Nanobody mutants against a leucine-rich repeat domain-containing protein from Eubacterium callanderi

Target sequence: MLKYIYLPSKIKTIAENAFYFSGVAELKLPESLEIIGDSAFYVCKNLEYVEIPKNVKSIGSHAFKSCSRLKTLVIKNDPEYIGDHIVSENTLIRCYKGSVVDQYCQKSNLNMEYL

Starting nanobody, numbered sequentially like the target: QVQLVESGGGLVQAGDSLRLSCAASGRIFSFSAFGWFRQALGKEREFVAVISWGDGSTYYTDSVKGRFTISRDNAKNTVYLQMNSLKPEDTAVYYCARVVLIGGSTFDPDNARYYWGQGTQVTVSS

Folding the sequences together gives this model.
């Protein structure tokens, strides 16, 4: 079971479904990352915490959906696109007040906390 | 940061046509979206049209359907608004916007974030 995923430090894109149903538990997204594809980490049941790097411009639909142990998703930047249902309702999103992510959380009635 | 510069506004008579241009600087992605809004004197800014950069899909407010066409030129990083059969009620400052889509399967002007250009005046006399 793969618990660690080693991502090259210069990748720009995690493709659609790239880690769908994976056993990943410890995930550090590289600072070069710009695109998280649709369902990229869908049903990653062992993830507990993820921080979105500052250069991410697109978070695809369902990117972290059904990550049943994901307690916190931190998003400190303002993506240019945020898809539908990027997390399940039990995940706490941490973002800045007034941000794009704040607006997304309000629209979607997601659990959120201000940084 | 993406900067937006509108041009092509002016004074025209009812029934005339006009084409607005919006030059975007900075990096544009296939998931980027751009739109036009307008604001008449004493009124709130209202949505006119939006285009998806990647596939070119479009959406219009009802009052301009069939008269206005939004388009883009990938090579020039430019968005256009072709306005035909202009009416005095189209008089407004027209703003280009970079549109941040925040969830939902259909574009909703009330549930997006916008980054605005400076605006260009369109005046349609009777």
């Amino acid at each position: 079971m793969l618990k660690y995923i080693y991502l090259p430090s210069k990748i720009k894109t995690i493709a659609e479904n790239a880690f769908y149903f994976s056993g990943v538990a410890e995930l550090k997204l590289p600072e070069s990352l710009e695109i998280i594809g649709d369902s990229a980490f869908y049903v990653c049941k062992n993830l507990e915490y993820v921080e979105i790097p500052k250069n991410v411009k697109s978070i695809g639909s369902h990117a972290f959906k059904s990550c049943s142990r994901l307690k916190t998703l931190v998003i400190k930047n303002d993506p240019e696109y945020i898809g539908d249902h990027i997390v399940s309702e039990n995940t706490l999103i941490r973002c800045y007040k007034g941000s794009v992510v704040d607006q997304y959380c309000q629209k979607s009635n997601l659990n959120m906390e201000y940084l | 940061q993406v900067q937006l510069v509108e041009s092509g506004g002016g004074l025209v008579q009812a029934g005339d046509s006009l084409r607005l241009s919006c030059a975007a600087s900075g990096r544009i992605f296939s998931f980027s979206a751009f739109g036009w809004f307008r604001q008449a004197l004493g009124k709130e800014r209202e949505f006119v049209a939006v285009i998806s950069w990647g596939d070119g899909s479009t959406y219009y407010t009802d009052s301009v359907k069939g008269r206005f066409t939004i388009s883009r030129d990938n090579a020039k990083n430019t968005v256009y608004l072709q306005m035909n059969s202009l009416k005095p009620e189209d008089t407004a400052v027209y703003y280009c916007a970079r549109v941040v889509l925040i969830g939902g399967s259909t574009f909703d002007p009330d549930n997006a974030r916008y980054y605005w250009g400076q605006g260009t005046q369109v005046t349609v006399s009777s």

All structures here are computed, so every effect on binding is a prediction rather than a measurement.

1. Which is predicted to bind more strongly, the starting design or a mutant carrying Phe29Trp, Val100Phe and Asp110Ser? Result: The mutant, by a wide margin. In CDR1, Trp29 keeps the contact with target Lys57 and trades Glu80 for Glu34 and Ile35. In CDR3, Phe100 keeps target Glu80 and trades target Val100 for Pro79, while binder Leu101 gains a backbone hydrogen bond with Glu80. Neither residue at 110 makes steady contact. The larger rings may cover the surface better, but this comparison cannot apportion credit. The mutant becomes the template, the best design so far.

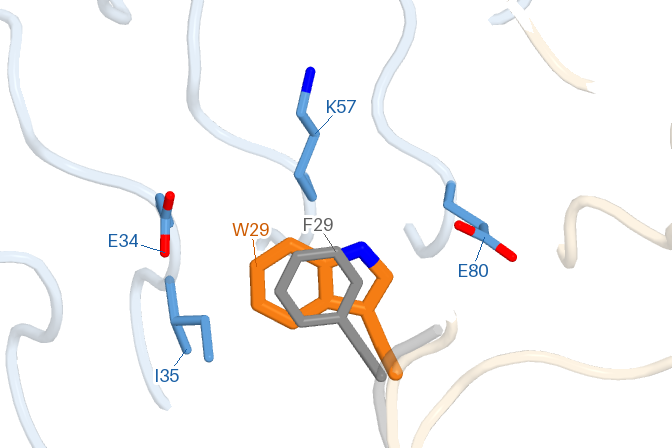
Phe29Trp beside target Glu34, Ile35, Lys57 and Glu80, with the old side chain gray, the new one orange and target residues blue. Each close-up shows one of several predicted models, with close polar atoms joined by dashes; the discussion ignores those that don't recur across predictions.

2. Does Gly103Glu in CDR3 make the binder stick better in the model? Result: No, predicted binding is much worse. Binder Gly103 forms a backbone hydrogen bond with target Ile82, whereas the mutant cannot be placed with confidence. Glutamate may crowd this close approach, or be repelled by nearby target Asp84. The template stays.

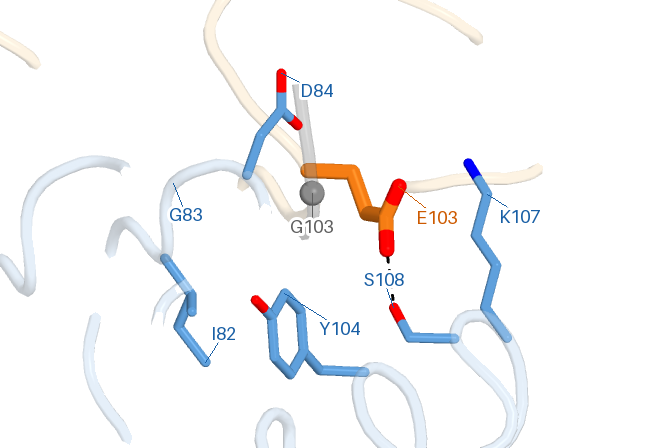
Gly103Glu with target Ile82, Gly83, Asp84 and Tyr104.

3. Do Ser32Asp, Ser110Gly and Asn111Trp together make the binder less effective? Result: Yes, it is predicted to be far less effective, and no reliable complex emerges. In the template, Ser32 of CDR1 hydrogen-bonds to target Glu80, Asn111 rests against target Lys107, and Ser110 has no steady partner. Aspartate would put like charges together at Glu80, but any of the mutations could be responsible. None is kept.

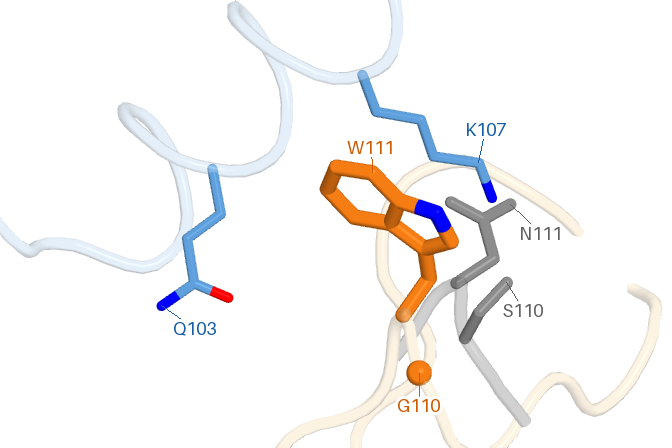
Asn111Trp and Ser110Gly with target Gln103 and Lys107.

4. How does Phe31Gln in CDR1 rank against the template? Result: The template is predicted to bind far more strongly. Its Phe31 lies against target Ile35, Lys57, Ser58, Glu80 and Tyr81, while the mutant's placement is uncertain. A flexible, polar glutamine probably cannot replace a flat ring bedded among these side chains. Phe31 stays.

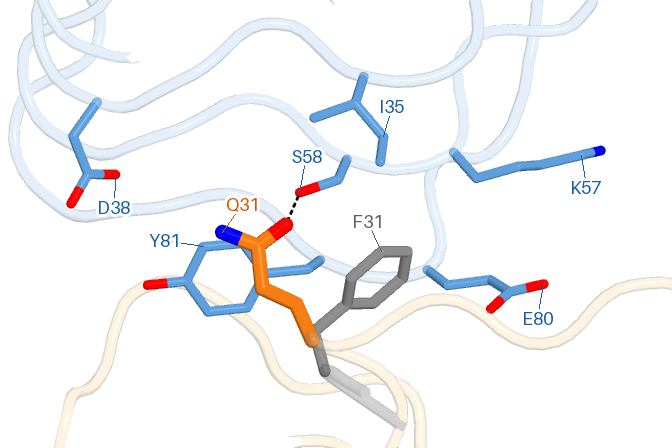
Phe31Gln with target Ile35, Lys57, Ser58, Glu80 and Tyr81.

5. Would Ile102Leu in CDR3 help the binder hold on? Result: Yes, predicted binding improves. Ile102 touches Gln103 and Tyr104 on a target helix; leucine keeps these and also reaches target Ile82 and Val100. Moving the branch one carbon outward seems to fit this largely hydrophobic patch better. Target Lys107 also exchanges its packing with binder Asn111 for a hydrogen bond to the backbone of Ser110. This mutant becomes the template.

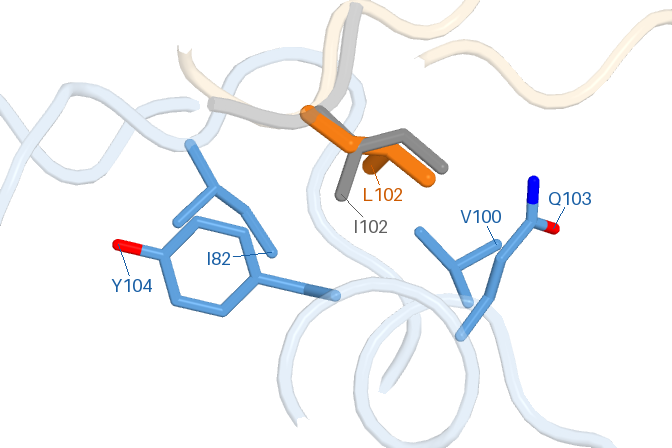
Ile102Leu with target Ile82, Val100, Gln103 and Tyr104.

6. Does combining Phe100Leu, Leu101Tyr and Leu102Met weaken the binder? Result: Yes, the predicted loss is large, and the model finds no trustworthy arrangement. The template's CDR3 uses Phe100 against target Pro79 and Glu80, Leu101 against Tyr81 with backbone bonds to Glu80 and Ile82, and Leu102 against Ile82 and the helix. The replacements are also largely hydrophobic, so shape probably matters, though no single culprit can be named. The template stays.

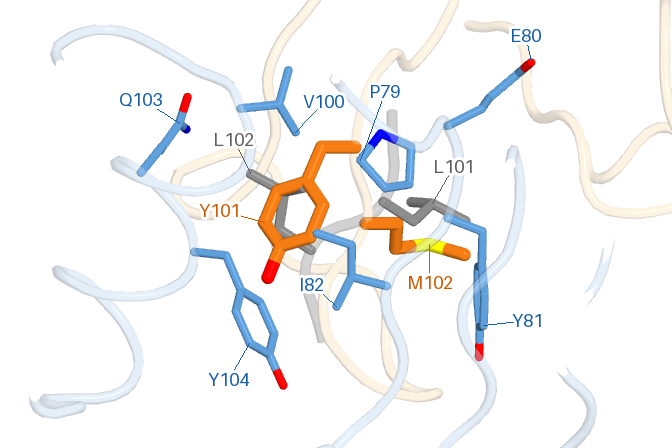
Leu101Tyr and Leu102Met, with the mutant laid onto the earlier design's pose, beside target Glu80, Tyr81, Ile82 and Tyr104.

7. Which should bind more strongly, the template or its Phe100His mutant? Result: The template, with a large predicted lead. Histidine still touches target Glu80 but loses Pro79. Proline packs well against aromatic faces, and the smaller, more polar histidine ring is apparently a poor substitute here. Phe100 stays.

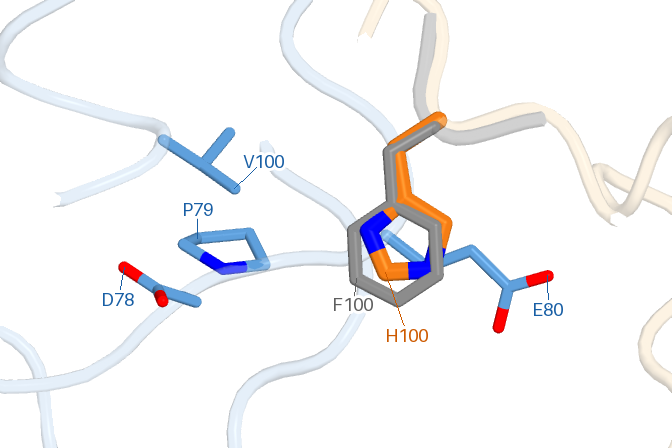
Phe100His with target Asp78, Pro79, Glu80 and Val100.

8. Does Ser110Ala in CDR3 improve the binder's grip? Result: No, predicted binding stays roughly where it was. Both residues hydrogen-bond to target Lys107 through their backbone, which suggests that the serine hydroxyl contributes little in this template. With nothing gained, Ser110 is retained.

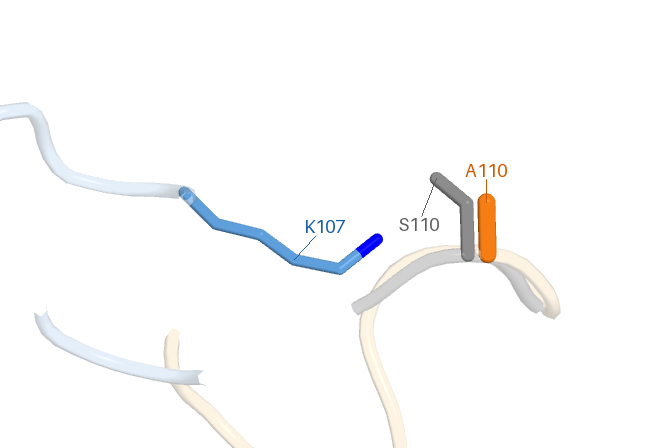
Ser110Ala with target Lys107.

9. Is the binder less effective with Gly104Arg in CDR3? Result: Yes, much less so in the prediction. The backbone hydrogen bond to target Asp84 survives and binder Asn111 regains its packing against target Lys107, so the contacts do not explain the loss. Arginine forms no salt bridge with Asp84, and the loop may need glycine's freedom to bend. The template stays.

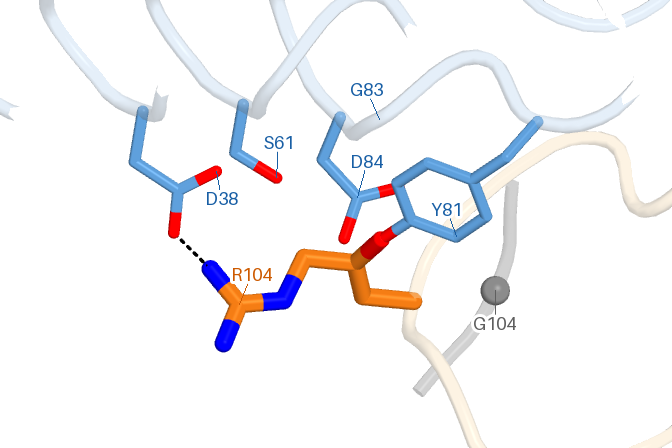
Gly104Arg, with the old binder laid onto the new pose, beside target Tyr81, Gly83 and Asp84.

10. Set Arg113Gln in CDR3 against the template: which binds more strongly? Result: The template appears far stronger in the model. Glutamine still packs against target Val100 and hydrogen-bonds to Gln103, but loses arginine's bonds to the backbone of target Gly98 and Ser99. Arginine's length and its array of hydrogen-bond donors probably let it reach that loop. Arg113 stays.

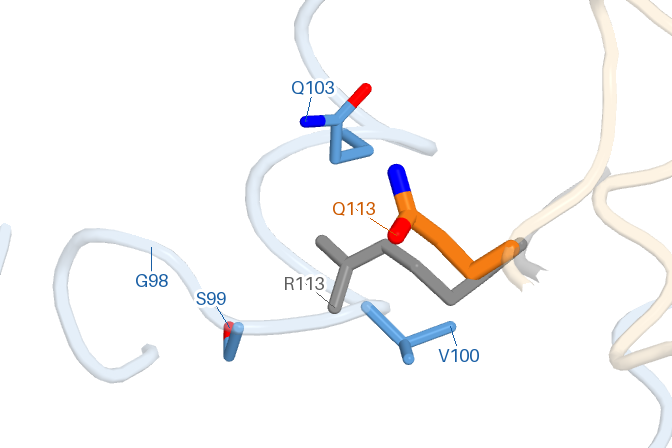
Arg113Gln with target Gly98, Ser99, Val100 and Gln103.

11. Do Val99Ile, Phe100Val and Ser110Asp, all in CDR3, make the binder stick better? Result: No, predicted binding falls sharply. Position 99 loses its faint contact with target Glu80, position 100 loses Pro79, and Asp110 only grazes Lys107 where serine made a backbone bond. Binder Ser32 and Leu101 also lose their hydrogen bonds with Glu80. Binder Gly104 switches its bond from target Asp84 to Ile82, and Ser105 and Asn111 pick up target Tyr81 and Lys107, apparently without compensating. The template stays.

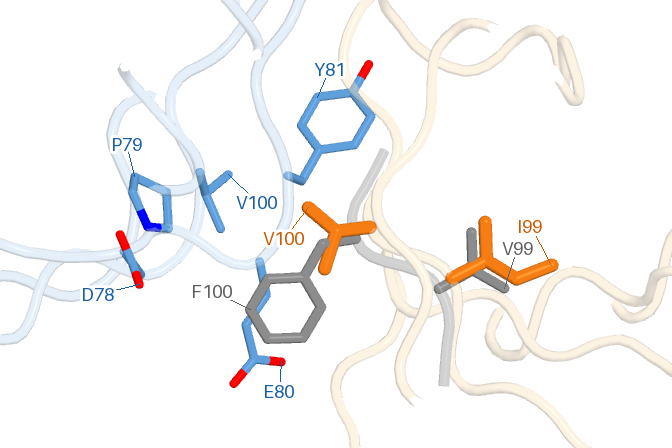
Phe100Val and Val99Ile with target Pro79, Glu80 and Tyr81.

12. Does Phe100Val alone make the binder less effective? Result: Yes, the predicted drop is large. Valine keeps target Glu80 but misses Pro79. Binder Ser32 and Leu101 again lose their bonds with Glu80, and Asn111 packing replaces the Ser110 bond at target Lys107. The ring thus seems to seat its neighbours too. This mutation could suffice to explain mutant 11, and it suggests that Phe100 contributed to the gain in mutant 1. Phe100 stays.

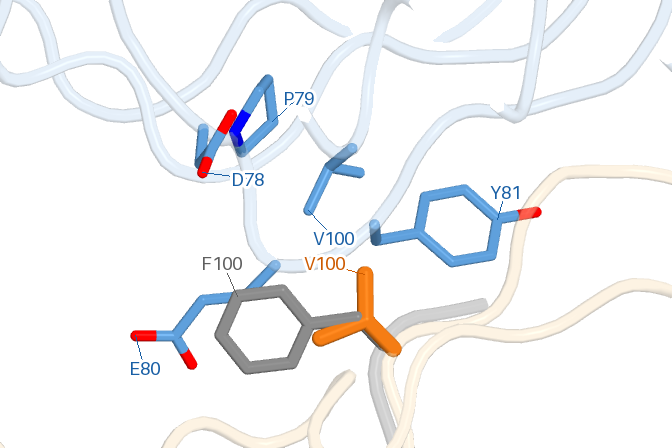
Phe100Val with target Asp78, Pro79, Glu80 and Tyr81.

13. Which ranks as the stronger binder, Asn111Leu in CDR3 or the template? Result: The template is predicted to bind more strongly. Leucine packs against target Lys107, which asparagine only brushes here, so the added contact does not account for the outcome. A polar residue may be more comfortable beside that charged side chain. Asn111 stays.

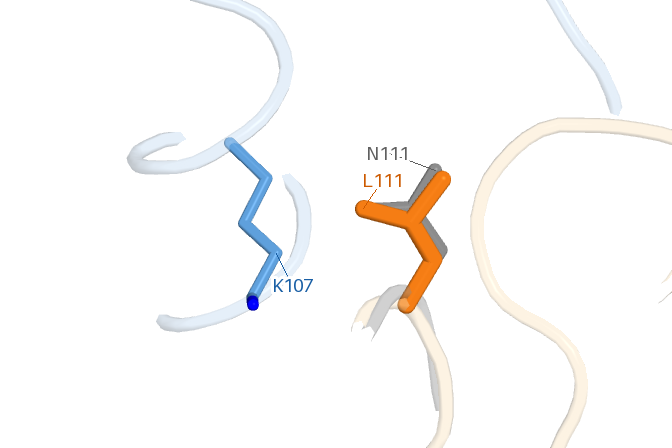
Asn111Leu with target Lys107.

14. Would the binder hold the target better with Ser105Arg in CDR3? Result: Yes, predicted binding improves. Serine only skims target Asp84, whereas Arg105 makes a backbone hydrogen bond to target Tyr81. Binder Gly104 gives up Asp84 and takes over the Ile82 bond from Gly103, while Asn111 packing replaces the Ser110 backbone bond at target Lys107. No new salt bridge appears, so the gain may come from reseating the loop, or from positive charge near an acidic surface. This mutant becomes the template.

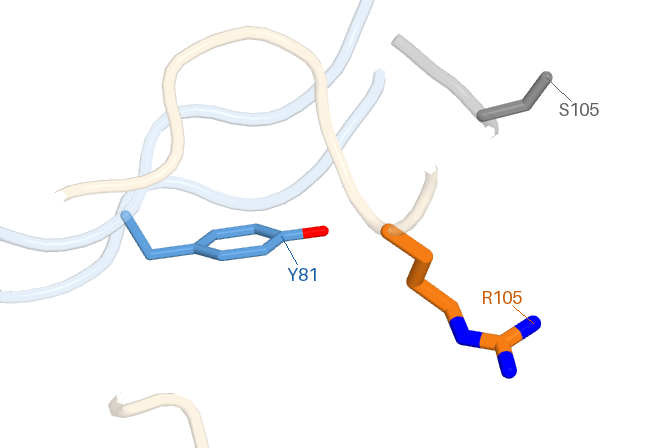
Ser105Arg, with the old binder laid onto the new pose, beside target Tyr81.

15. Does Asn111Phe reduce the binder's effectiveness? Result: Yes, predicted binding is weaker. The ring keeps target Lys107 and adds Tyr104, and binder Gly103 recovers its bond with target Ile82. However, a hydrogen bond that Ser110 makes to Lys107 in this template disappears. As with leucine, extra hydrophobic contact seems a poor trade for a small polar residue. The template stays.

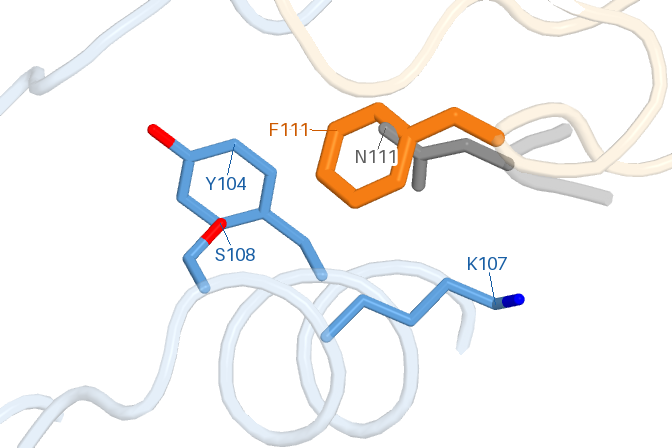
Asn111Phe with target Tyr104, Lys107 and Ser108.

16. Between Phe100Leu and the template, which is expected to bind more strongly? Result: The template, by a large predicted margin. Leucine touches target Glu80 and Val100 but not Pro79. Binder Phe31, Ser32 and Leu101 all lose their hold on Glu80, although Gly103 regains its bond with target Ile82. Histidine, valine and leucine each miss Pro79, suggesting that this site needs a large, flat, nonpolar ring. Phe100 stays.

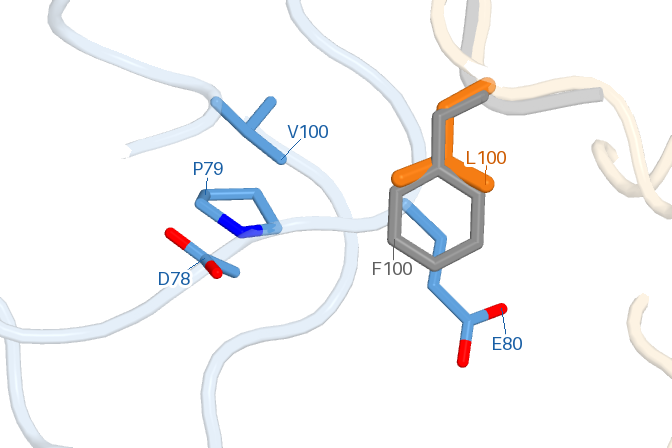
Phe100Leu with target Asp78, Pro79, Glu80 and Val100.

The best design overall is mutant 14, which carries Phe29Trp, Val100Phe, Ile102Leu, Ser105Arg and Asp110Ser. Its modelled interface is confident, and it is predicted to bind far better than the starting nanobody.

Final sequence: QVQLVESGGGLVQAGDSLRLSCAASGRIWSFSAFGWFRQALGKEREFVAVISWGDGSTYYTDSVKGRFTISRDNAKNTVYLQMNSLKPEDTAVYYCARVFLLGGRTFDPSNARYYWGQGTQVTVSS

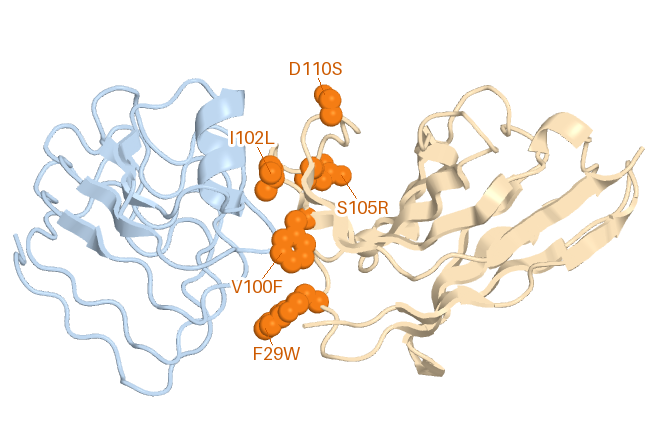
The whole final complex, with the target pale blue, the binder pale orange and side chains that differ from the start as orange spheres.

What does this target want from a binder? The predictions favor a close fit along its loop from Pro79 to Ile82. Binder Phe100 covers Pro79 and Glu80, Ser32 and Arg98 meet Glu80 with a hydrogen bond and a salt bridge, and the backbone of Leu101, Gly104 and Arg105 bonds along the same stretch. Arginine is preferred to serine at 105.

On one side, the favored CDR1 offers aromatic rings: Phe31 against target Ile35, Lys57 and Tyr81, and Trp29, never tested alone, beside the salt bridge from binder Arg27 to target Glu34. On the other, the target's helix favors leucine at binder 102, a long arginine at 113 that also reaches the backbone of target Gly98 and Ser99, and small residues at 110 and 111 near Lys107.

The predictions argue against replacing the phenylalanines at binder 31 and 100 with smaller or more polar residues, putting large charged side chains in place of Gly103 or Gly104, shortening Arg113, or adding hydrophobic bulk at 111. Extra contact alone does not ensure better predicted binding.